Q: A glutamine sits among isoleucines and a methionine on a helical face of this target, a DED domain-containing protein from Bacilli. How does a nanobody meet such a site?

The target sequence: MANLKRNMIELVTDVKEGELVTKKYLTPPFIPLTVVYTAIDLISEIEKENKASEKDLIDKLIDFVAKDLYKEQFSKDELINGLHAPDAIGVLQAQIMFIAQGQQSDETKKFLEKKN

The starting nanobody: QVQLVESGGGLVQAGDSLRVSCAGSGFTFEAVALGWFRQAPGKEREFVASINFFRKTKYADSVRGRFTISRDNAESMMYLQMNSLKPEDTAVYYCAADLFMFRISTRPERYNYWGQGTQVTVSS

A model of the two together, with the target as the first chain:
Amino acid sequence: MANLKRNMIELVTDVKEGELVTKKYLTPPFIPLTVVYTAIDLISEIEKENKASEKDLIDKLIDFVAKDLYKEQFSKDELINGLHAPDAIGVLQAQIMFIAQGQQSDETKKFLEKKN
Amino acid sequence: QVQLVESGGGLVQAGDSLRVSCAGSGFTFEAVALGWFRQAPGKEREFVASINFFRKTKYADSVRGRFTISRDNAESMMYLQMNSLKPEDTAVYYCAADLFMFRISTRPERYNYWGQGTQVTVSS
């Protein structure tokens, strides 16, 4: 059980004296299969091109990451305000990739190496 | 700097095959969905083919069975293999990238990055 895969997300919490203050969160130590089903449903919805606005898709990614994956270790607002806007869609989708295919981000790998 | 660069266009005869390529740089190539569009003179840009992160594909009805889209994430390349070419396939072919990597879109407004195009001309 000690080697269960986890992923990490880093959120900006403050900007002090021109420098970013961040906090790093790990996915829970155990993630039930129900989270995978939720991710698959979201992926299927994104694959459809004709219904959702860009905002609706972003909101669904935000909801999944904050509520279903990270289990409200941070609020939806903390996630929205903690992501650098040009990177946000990529960061959110990388979290889905972790659940769907077990891909850890490079930042997660570096973070976990340091904890050893 | 994000760039998409098409190549491999040219003049061919009806019934010939041609492969056009798209090279991506300045972004994580595997983390986008990709598409091919084309535009003939005096016409609107039309959808040809798309491929997402999972390599799920969609084709316009006019090219289904003749064209094959593929991607090589290791080389940051996307391809369109065009077989049994017809004069009506004559167009400038554009590659495009969609930041929603799971999406399989036929609509050009869903694509964030565009190449400058490569001319394909099919003579009768």
């Amino acid at each position: 059980m000690a080697n269960l895969k986890r992923n990490m997300i880093e959120l900006v919490t403050d900007v002090k004296e021109g420098e970013l203050v961040t906090k790093k969160y790990l996915t829970p130590p155990f993630i039930p299969l129900t989270v995978v089903y939720t991710a698959i449903d979201l992926i299927s919805e994104i694959e459809k091109e004709n219904k959702a606005s860009e905002k609706d898709l972003i909101d669904k990614l935000i909801d999944f990451v904050a509520k279903d994956l990270y289990k409200e270790q941070f609020s939806k607002d903390e996630l929205i305000n903690g992501l650098h806007a040009p990177d946000a869609i990529g960061v959110l989708q990388a979290q889905i990739m972790f659940i769907a295919q077990g891909q850890q981000s490079d930042e997660t790998k570096k973070f976990l190496e340091k904890k050893n | 700097q994000v760039q998409l660069v098409e190549s491999g266009g040219g003049l061919v005869q009806a019934g010939d095959s041609l492969r056009v390529s798209c090279a991506g740089s300045g972004f994580t190539f595997e983390a986008v969905a990709l598409g091919w569009f084309r535009q003939a003179p005096g016409k609107e840009r039309e959808f040809v083919a798309s491929i997402n992160f999972f390599r799920k594909t969609k084709y316009a009805d006019s090219v289904r069975g003749r064209f094959t889209i593929s991607r090589d994430n290791a080389e940051s390349m996307m391809y369109l293999q065009m077989n049994s070419l017809k004069p009506e396939d004559t167009a400038v072919y554009y590659c495009a990238a969609d930041l929603f990597m799971f999406r399989i879109s036929t609509r050009p407004e869903r694509y964030n990055y565009w190449g400058q195009g490569t001319q394909v001309t099919v003579s009768s």

A: That glutamine, Q93, hydrogen-bonds to the backbone of nanobody L99 and M101, with each chain numbered sequentially. Nearby, CDR3's F100 and F102 and CDR2's F53 and F54 cover nonpolar helix surface. The nanobody's K56, R103 and R110 form salt bridges with target glutamates E47 and E54. All structures and effects here are computed: a predicted interface score decides each verdict, with no assay behind it.

Q: Each candidate is compared with the parent, the best nanobody so far. What do L99W and R103F do in CDR3?

A: The modelled interface deteriorates sharply. In the parent, L99 bonds through its backbone to target Q93 and R103 pairs with target E54; the candidate has no reliable placement. Phenylalanine cannot form that salt bridge, and tryptophan may crowd its neighbours, but their effects cannot be separated.

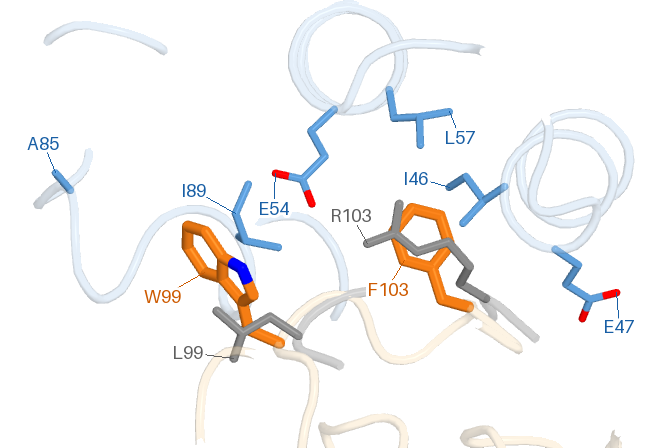
R103F and L99W near target I46, E54 and I89, with old side chains gray, new ones orange and target residues blue. These views use one predicted model apiece and draw its polar contacts as dashes; the text counts only contacts that most of the models share.

Q: What about F54V in CDR2 together with R103K?

A: The pair is far inferior by the score, and its binding position is uncertain. Valine offers less surface than the F54 ring that rests on target I43. Lysine keeps the charge but may not reproduce arginine's geometry at target E54. Either could be responsible.

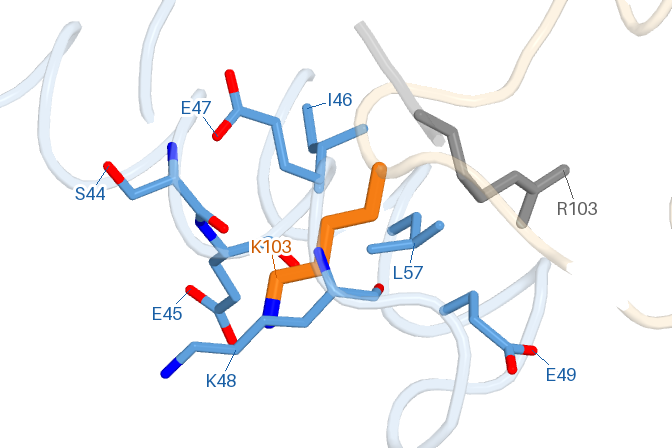
R103K laid onto the parent's pose, near target I46, E47 and E49.

Q: And R107F alone, further along CDR3?

A: It is predicted to be neutral, so the parent stays. The arginine only grazes target E49, while phenylalanine lies against N50 and K51 in the same loop. That added contact brings no evident benefit.

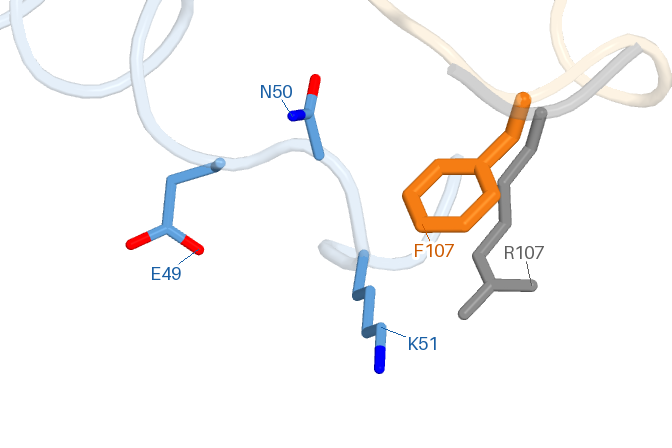
R107F beside target E49, N50 and K51.

Q: How do F102H and T106R fare?

A: The modelled interaction gets much weaker, with no dependable pose. F102 nestles among target I43, I46, Q93, I96 and M97, whereas T106 hardly reaches E49. A smaller, more polar ring in that greasy patch is the likelier problem, though the new arginine may contribute.

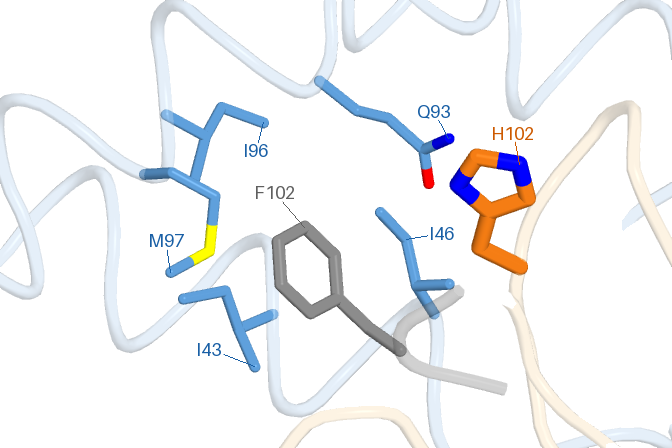
F102H laid onto the parent's pose, among target I43, I46, I96 and M97.

Q: What happens with R103H by itself?

A: It is inferior by the score. Histidine leans on target I46 and bonds to the E49 backbone, and nanobody N52 and T106 gain hydrogen bonds to target E47 and N50. However, both salt bridges to target E54 disappear, R110's as well as R103's. The new contacts apparently do not repay that loss.

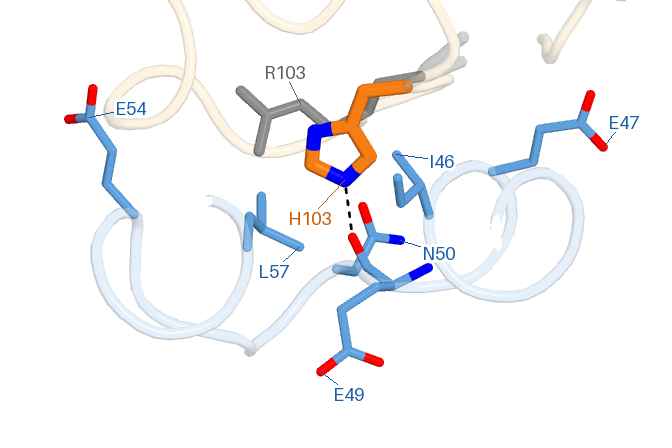
R103H with target I46, E49 and E54.

Q: Suppose F102W is combined with R107F?

A: The modelled interface improves, and this becomes the parent. Tryptophan meets the same target residues as phenylalanine, I43, I46, Q93, I96 and M97, and nanobody L99 now rests on target I89. F107 merely brushes target N50. Since R107F alone is neutral, the gain probably comes from the larger ring filling the patch more fully.

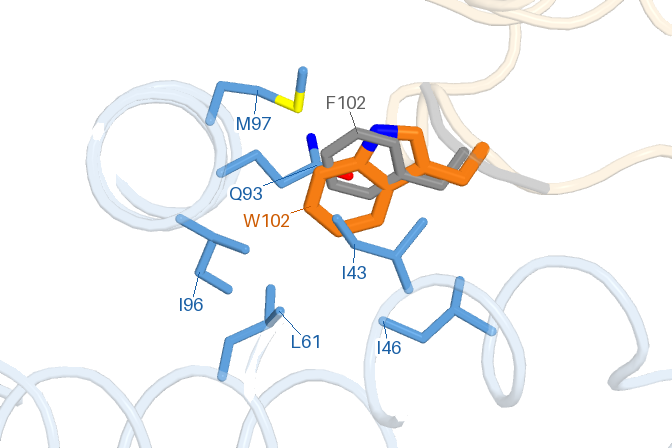
F102W among target I43, I46, Q93, I96 and M97.

Q: What do M101F and W102D do to that parent?

A: They are predicted to be strongly deleterious, leaving no trustworthy pose. The parent's M101 lies across target Q93 and M97, and W102 covers the adjoining isoleucines. Aspartate would trade that cover for a charge that is costly to bury, which could mask any effect of M101F.

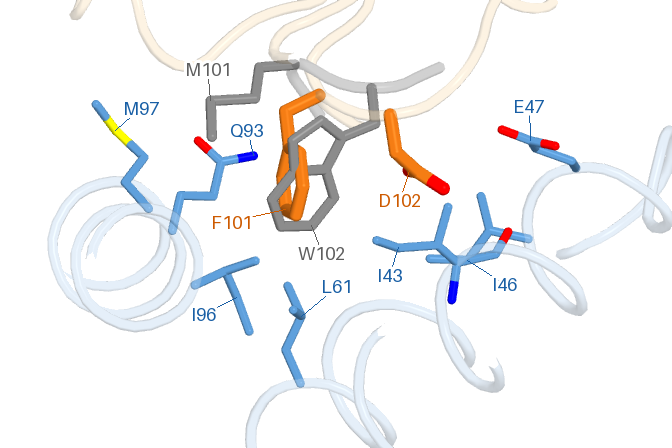
W102D and M101F near target I43, I46, Q93 and M97.

Q: And F100D, with nothing else changed?

A: The candidate is far inferior by the score and cannot be placed with confidence. F100 sits against target E54, L57, I58 and I89. A short, negative side chain presumably suits neither the nonpolar residues nor the glutamate beside them.

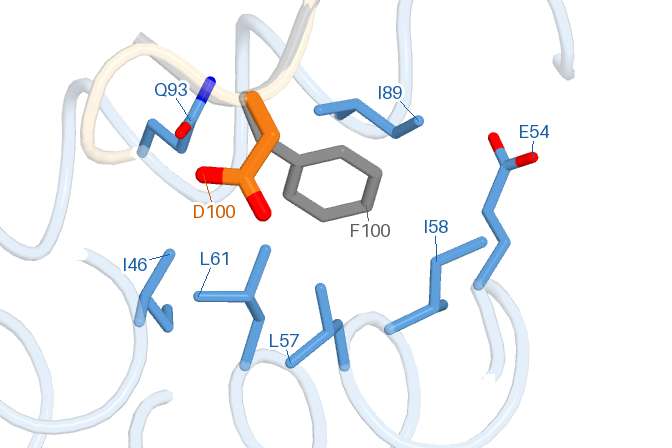
F100D laid onto the parent's pose, near target E54, L57, I58 and I89.

Q: How about F100W with R103T?

A: The modelled interface deteriorates greatly, again without a settled pose. Tryptophan may be too large for the space F100 occupies by target L57 and I89. R103 makes only glancing contacts in this parent, but threonine removes a positive charge from an acidic neighbourhood, so both changes are suspects.

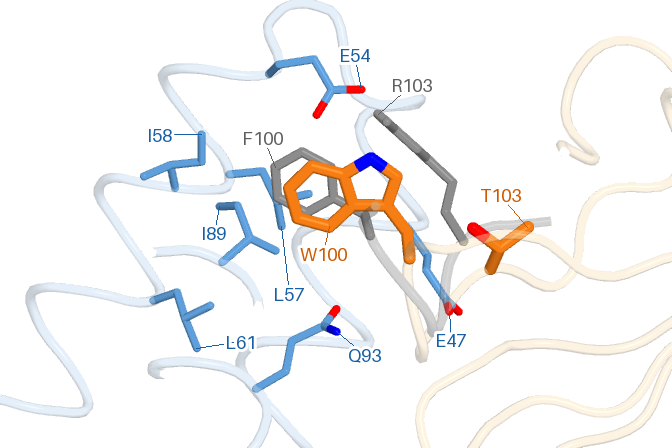
F100W and R103T near target E47, E54, L57 and I89.

Q: What does F53Y do in CDR2?

A: It is superior by the score and is carried forward. The ring still lies on target M97, and the side chain now hydrogen-bonds to target Q103. Tyrosine seems well suited to this border between a nonpolar helix surface and a polar loop.

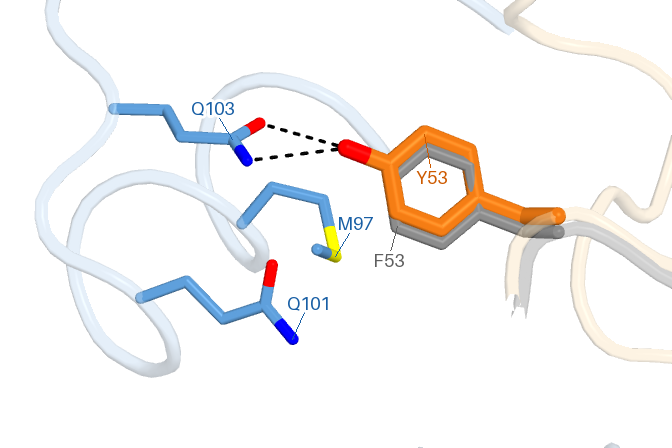
F53Y with target M97, Q101 and Q103.

Q: What comes of F100I and F107Y?

A: The modelled interface holds about level, and neither change is kept. F100 contacts target I46, L57, L61 and I89 in this parent, while isoleucine only skims the area. Y107 sits more closely on target N50 than F107 does. Either position 100 tolerates a smaller nonpolar residue, or the two effects offset each other.

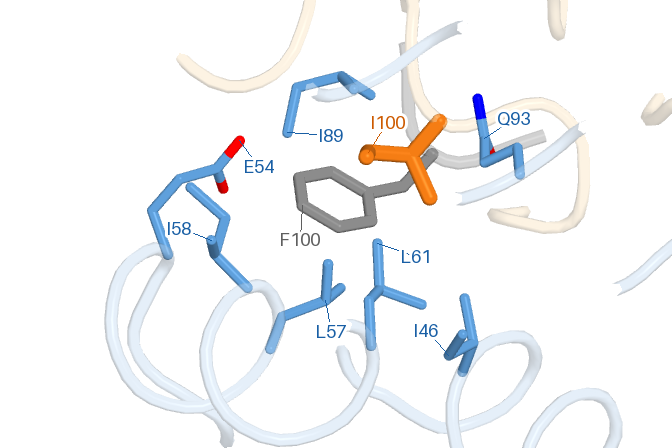
F100I near target I46, L57, L61 and I89.

Q: And Y53A with K56Y, both in CDR2?

A: Together they are predicted to be highly deleterious, and the pose becomes unreliable. Alanine lacks the ring that covers target M97 and the hydroxyl that can reach Q103. Tyrosine cannot replace K56's salt bridge to target E47. The share of each loss is unknown.

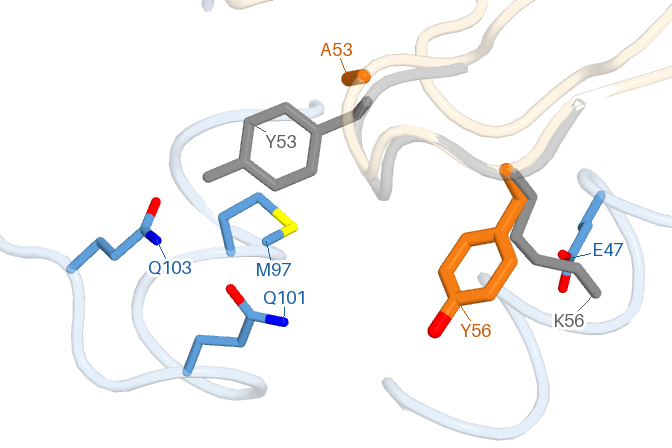
Y53A and K56Y laid onto the parent's pose, near target E47, M97 and Q103.

Q: What if W102F is paired with I104P?

A: The candidate is far inferior by the score, which the contacts do not explain. F102 touches the same target residues as W102, and position 104 stays at the fringe of target E47. Undoing the tryptophan may cost something, and proline may distort CDR3 by restricting its backbone.

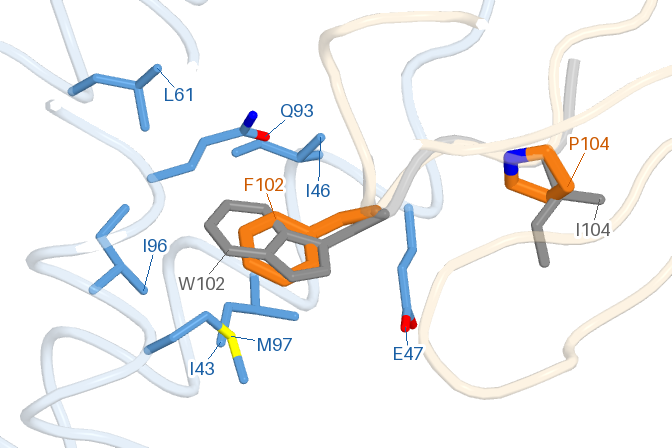
W102F and I104P near target I43, I46, E47 and M97.

Q: How do Y53D and F100Y compare with the parent?

A: The modelled interaction gets far weaker. D53 scarcely reaches target M97 and loses the bond to Q103, while nanobody K56 no longer lies snugly on target E47. Y100 keeps target L57, L61 and I89 but loses I46. Its hydroxyl may be unwelcome there, though the damage in CDR2 could be enough.

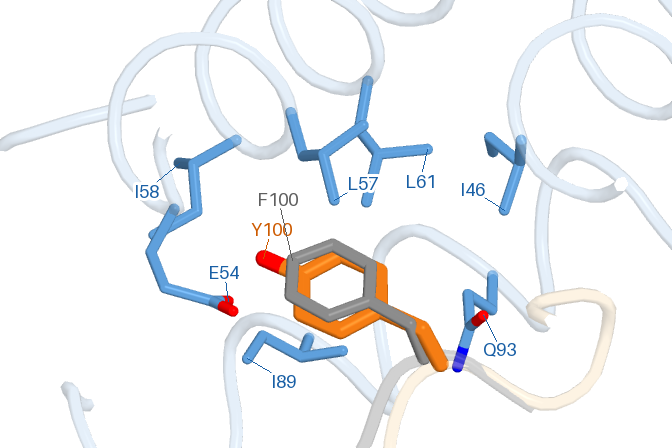
F100Y among target I46, L57, L61 and I89.

Q: What about F54W and F100Q?

A: The modelled interface deteriorates severely, and no convincing pose emerges. Glutamine would put a polar amide where F100 meets target leucines and isoleucines, echoing F100D. Tryptophan may also fit less well than F54 on target I43, but that effect is not isolated.

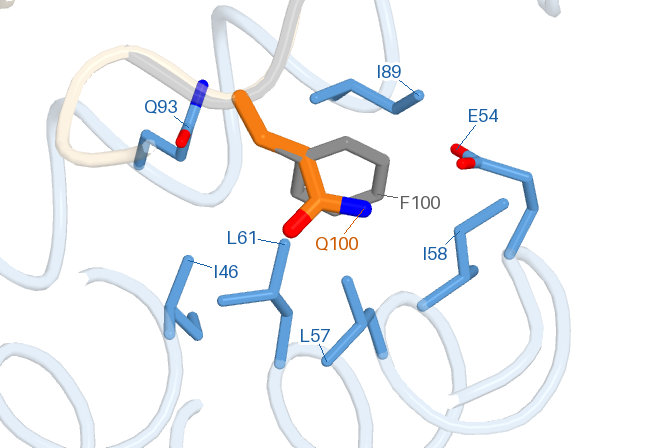
F100Q laid onto the parent's pose, near target I46, L57, L61 and I89.

Q: And K56R?

A: The score is essentially unchanged, so lysine remains. Both residues lie along target E47 and form a salt bridge with it, suggesting that either long, positive side chain serves.

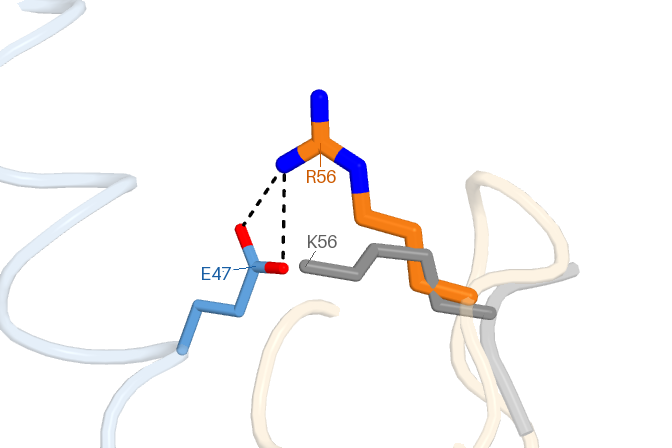
K56R beside target E47.

Q: What does N52Y do, also in CDR2?

A: It is predicted to be strongly deleterious. Nanobody N52 has only slight contact with target E47, and tyrosine gains a hydrogen bond to it. But Y53 loses its bond to target Q103, and K56 its close fit against E47. The bulky ring probably displaces these neighbours.

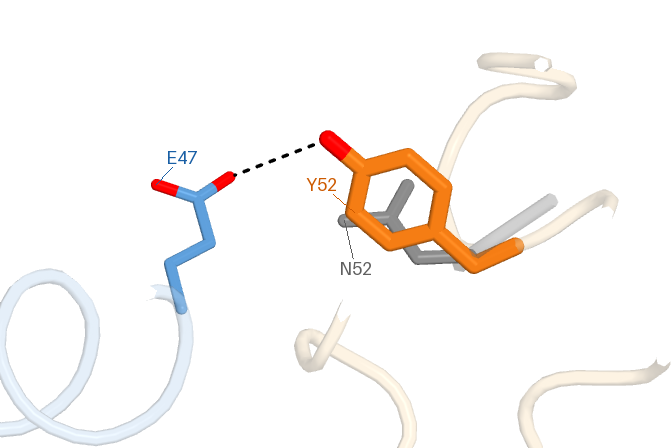
N52Y beside target E47.

Q: How do F100L and I104L turn out?

A: The pair is predicted to be beneficial and becomes the parent. L100 keeps target I46 and L57 while giving up L61 and I89. L104 forms a backbone-to-backbone hydrogen bond with target E47, which I104 only brushes. The leucines may let the loop settle closer, although neither can be credited alone.

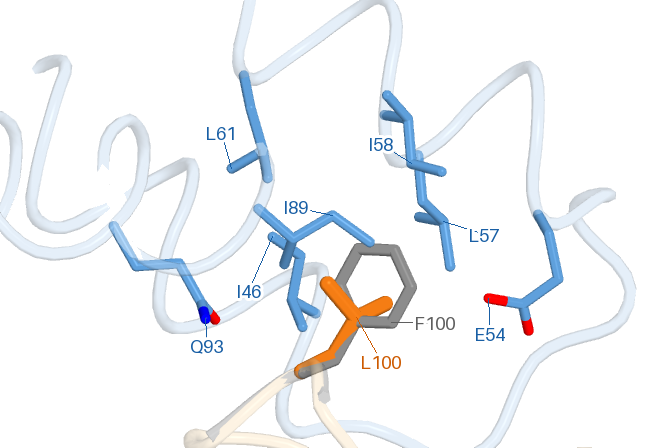
F100L near target I46, L57, L61 and I89.

Q: And M101I with R110Q?

A: The modelled interaction gets much weaker. I101 keeps its contacts with target Q93 but loses M97. Q110 finds no stable partner, whereas R110 pairs with target E54 and bonds to the backbone of target N50 and A52. Nanobody L100 also loses target I46, and L104 its bond to E47, so the disturbance seems to spread along CDR3.

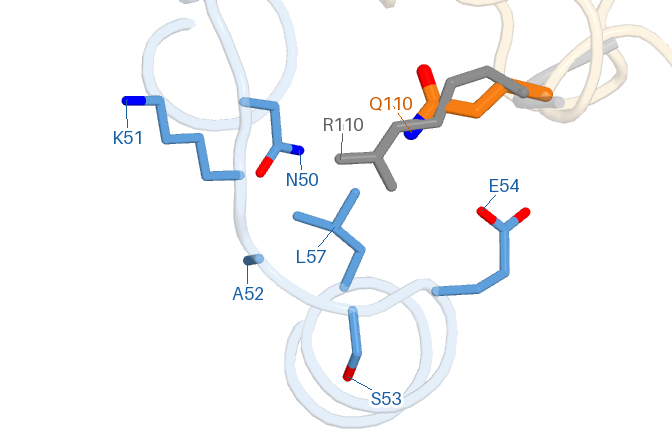
R110Q near target N50, A52 and E54.

Q: Which design is best overall?

A: The one carrying F53Y, F100L, F102W, I104L and R107F. It is far superior to the start by the score and has a confident predicted interface, though real binding is unknown.

Its sequence: QVQLVESGGGLVQAGDSLRVSCAGSGFTFEAVALGWFRQAPGKEREFVASINYFRKTKYADSVRGRFTISRDNAESMMYLQMNSLKPEDTAVYYCAADLLMWRLSTFPERYNYWGQGTQVTVSS

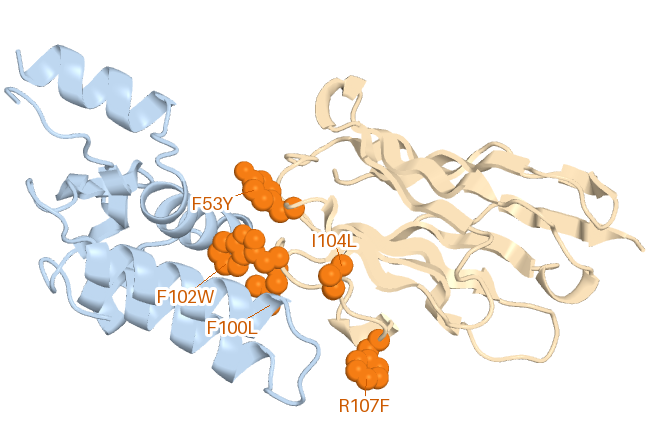
The final complex, with the target pale blue, the nanobody pale orange and side chains that differ from the start as orange spheres.

Q: What does this target want from a binder?

A: The predictions favor a nonpolar core with polar partners around it. Position 102 suits a large aromatic, probably tryptophan, over target I43, I46, I96 and M97. Position 100 suits leucine or phenylalanine near target L57. L99 and M101 present their backbone to target Q93, while F54 covers target I43 and tyrosine at 53 links M97 with Q103.

At the rim, they favor lysine or arginine at 56 for target E47, arginines at 103 and 110 for target E54, and L104 with its backbone against E47. Position 107 appears tolerant. They argue against aspartate at 100, histidine at 103 and a bulky ring at 52 and, less certainly because those changes come in pairs, against other polar residues in the core, losing the ring at 53 or proline at 104. A new hydrogen bond looks useful when the surrounding contacts survive it.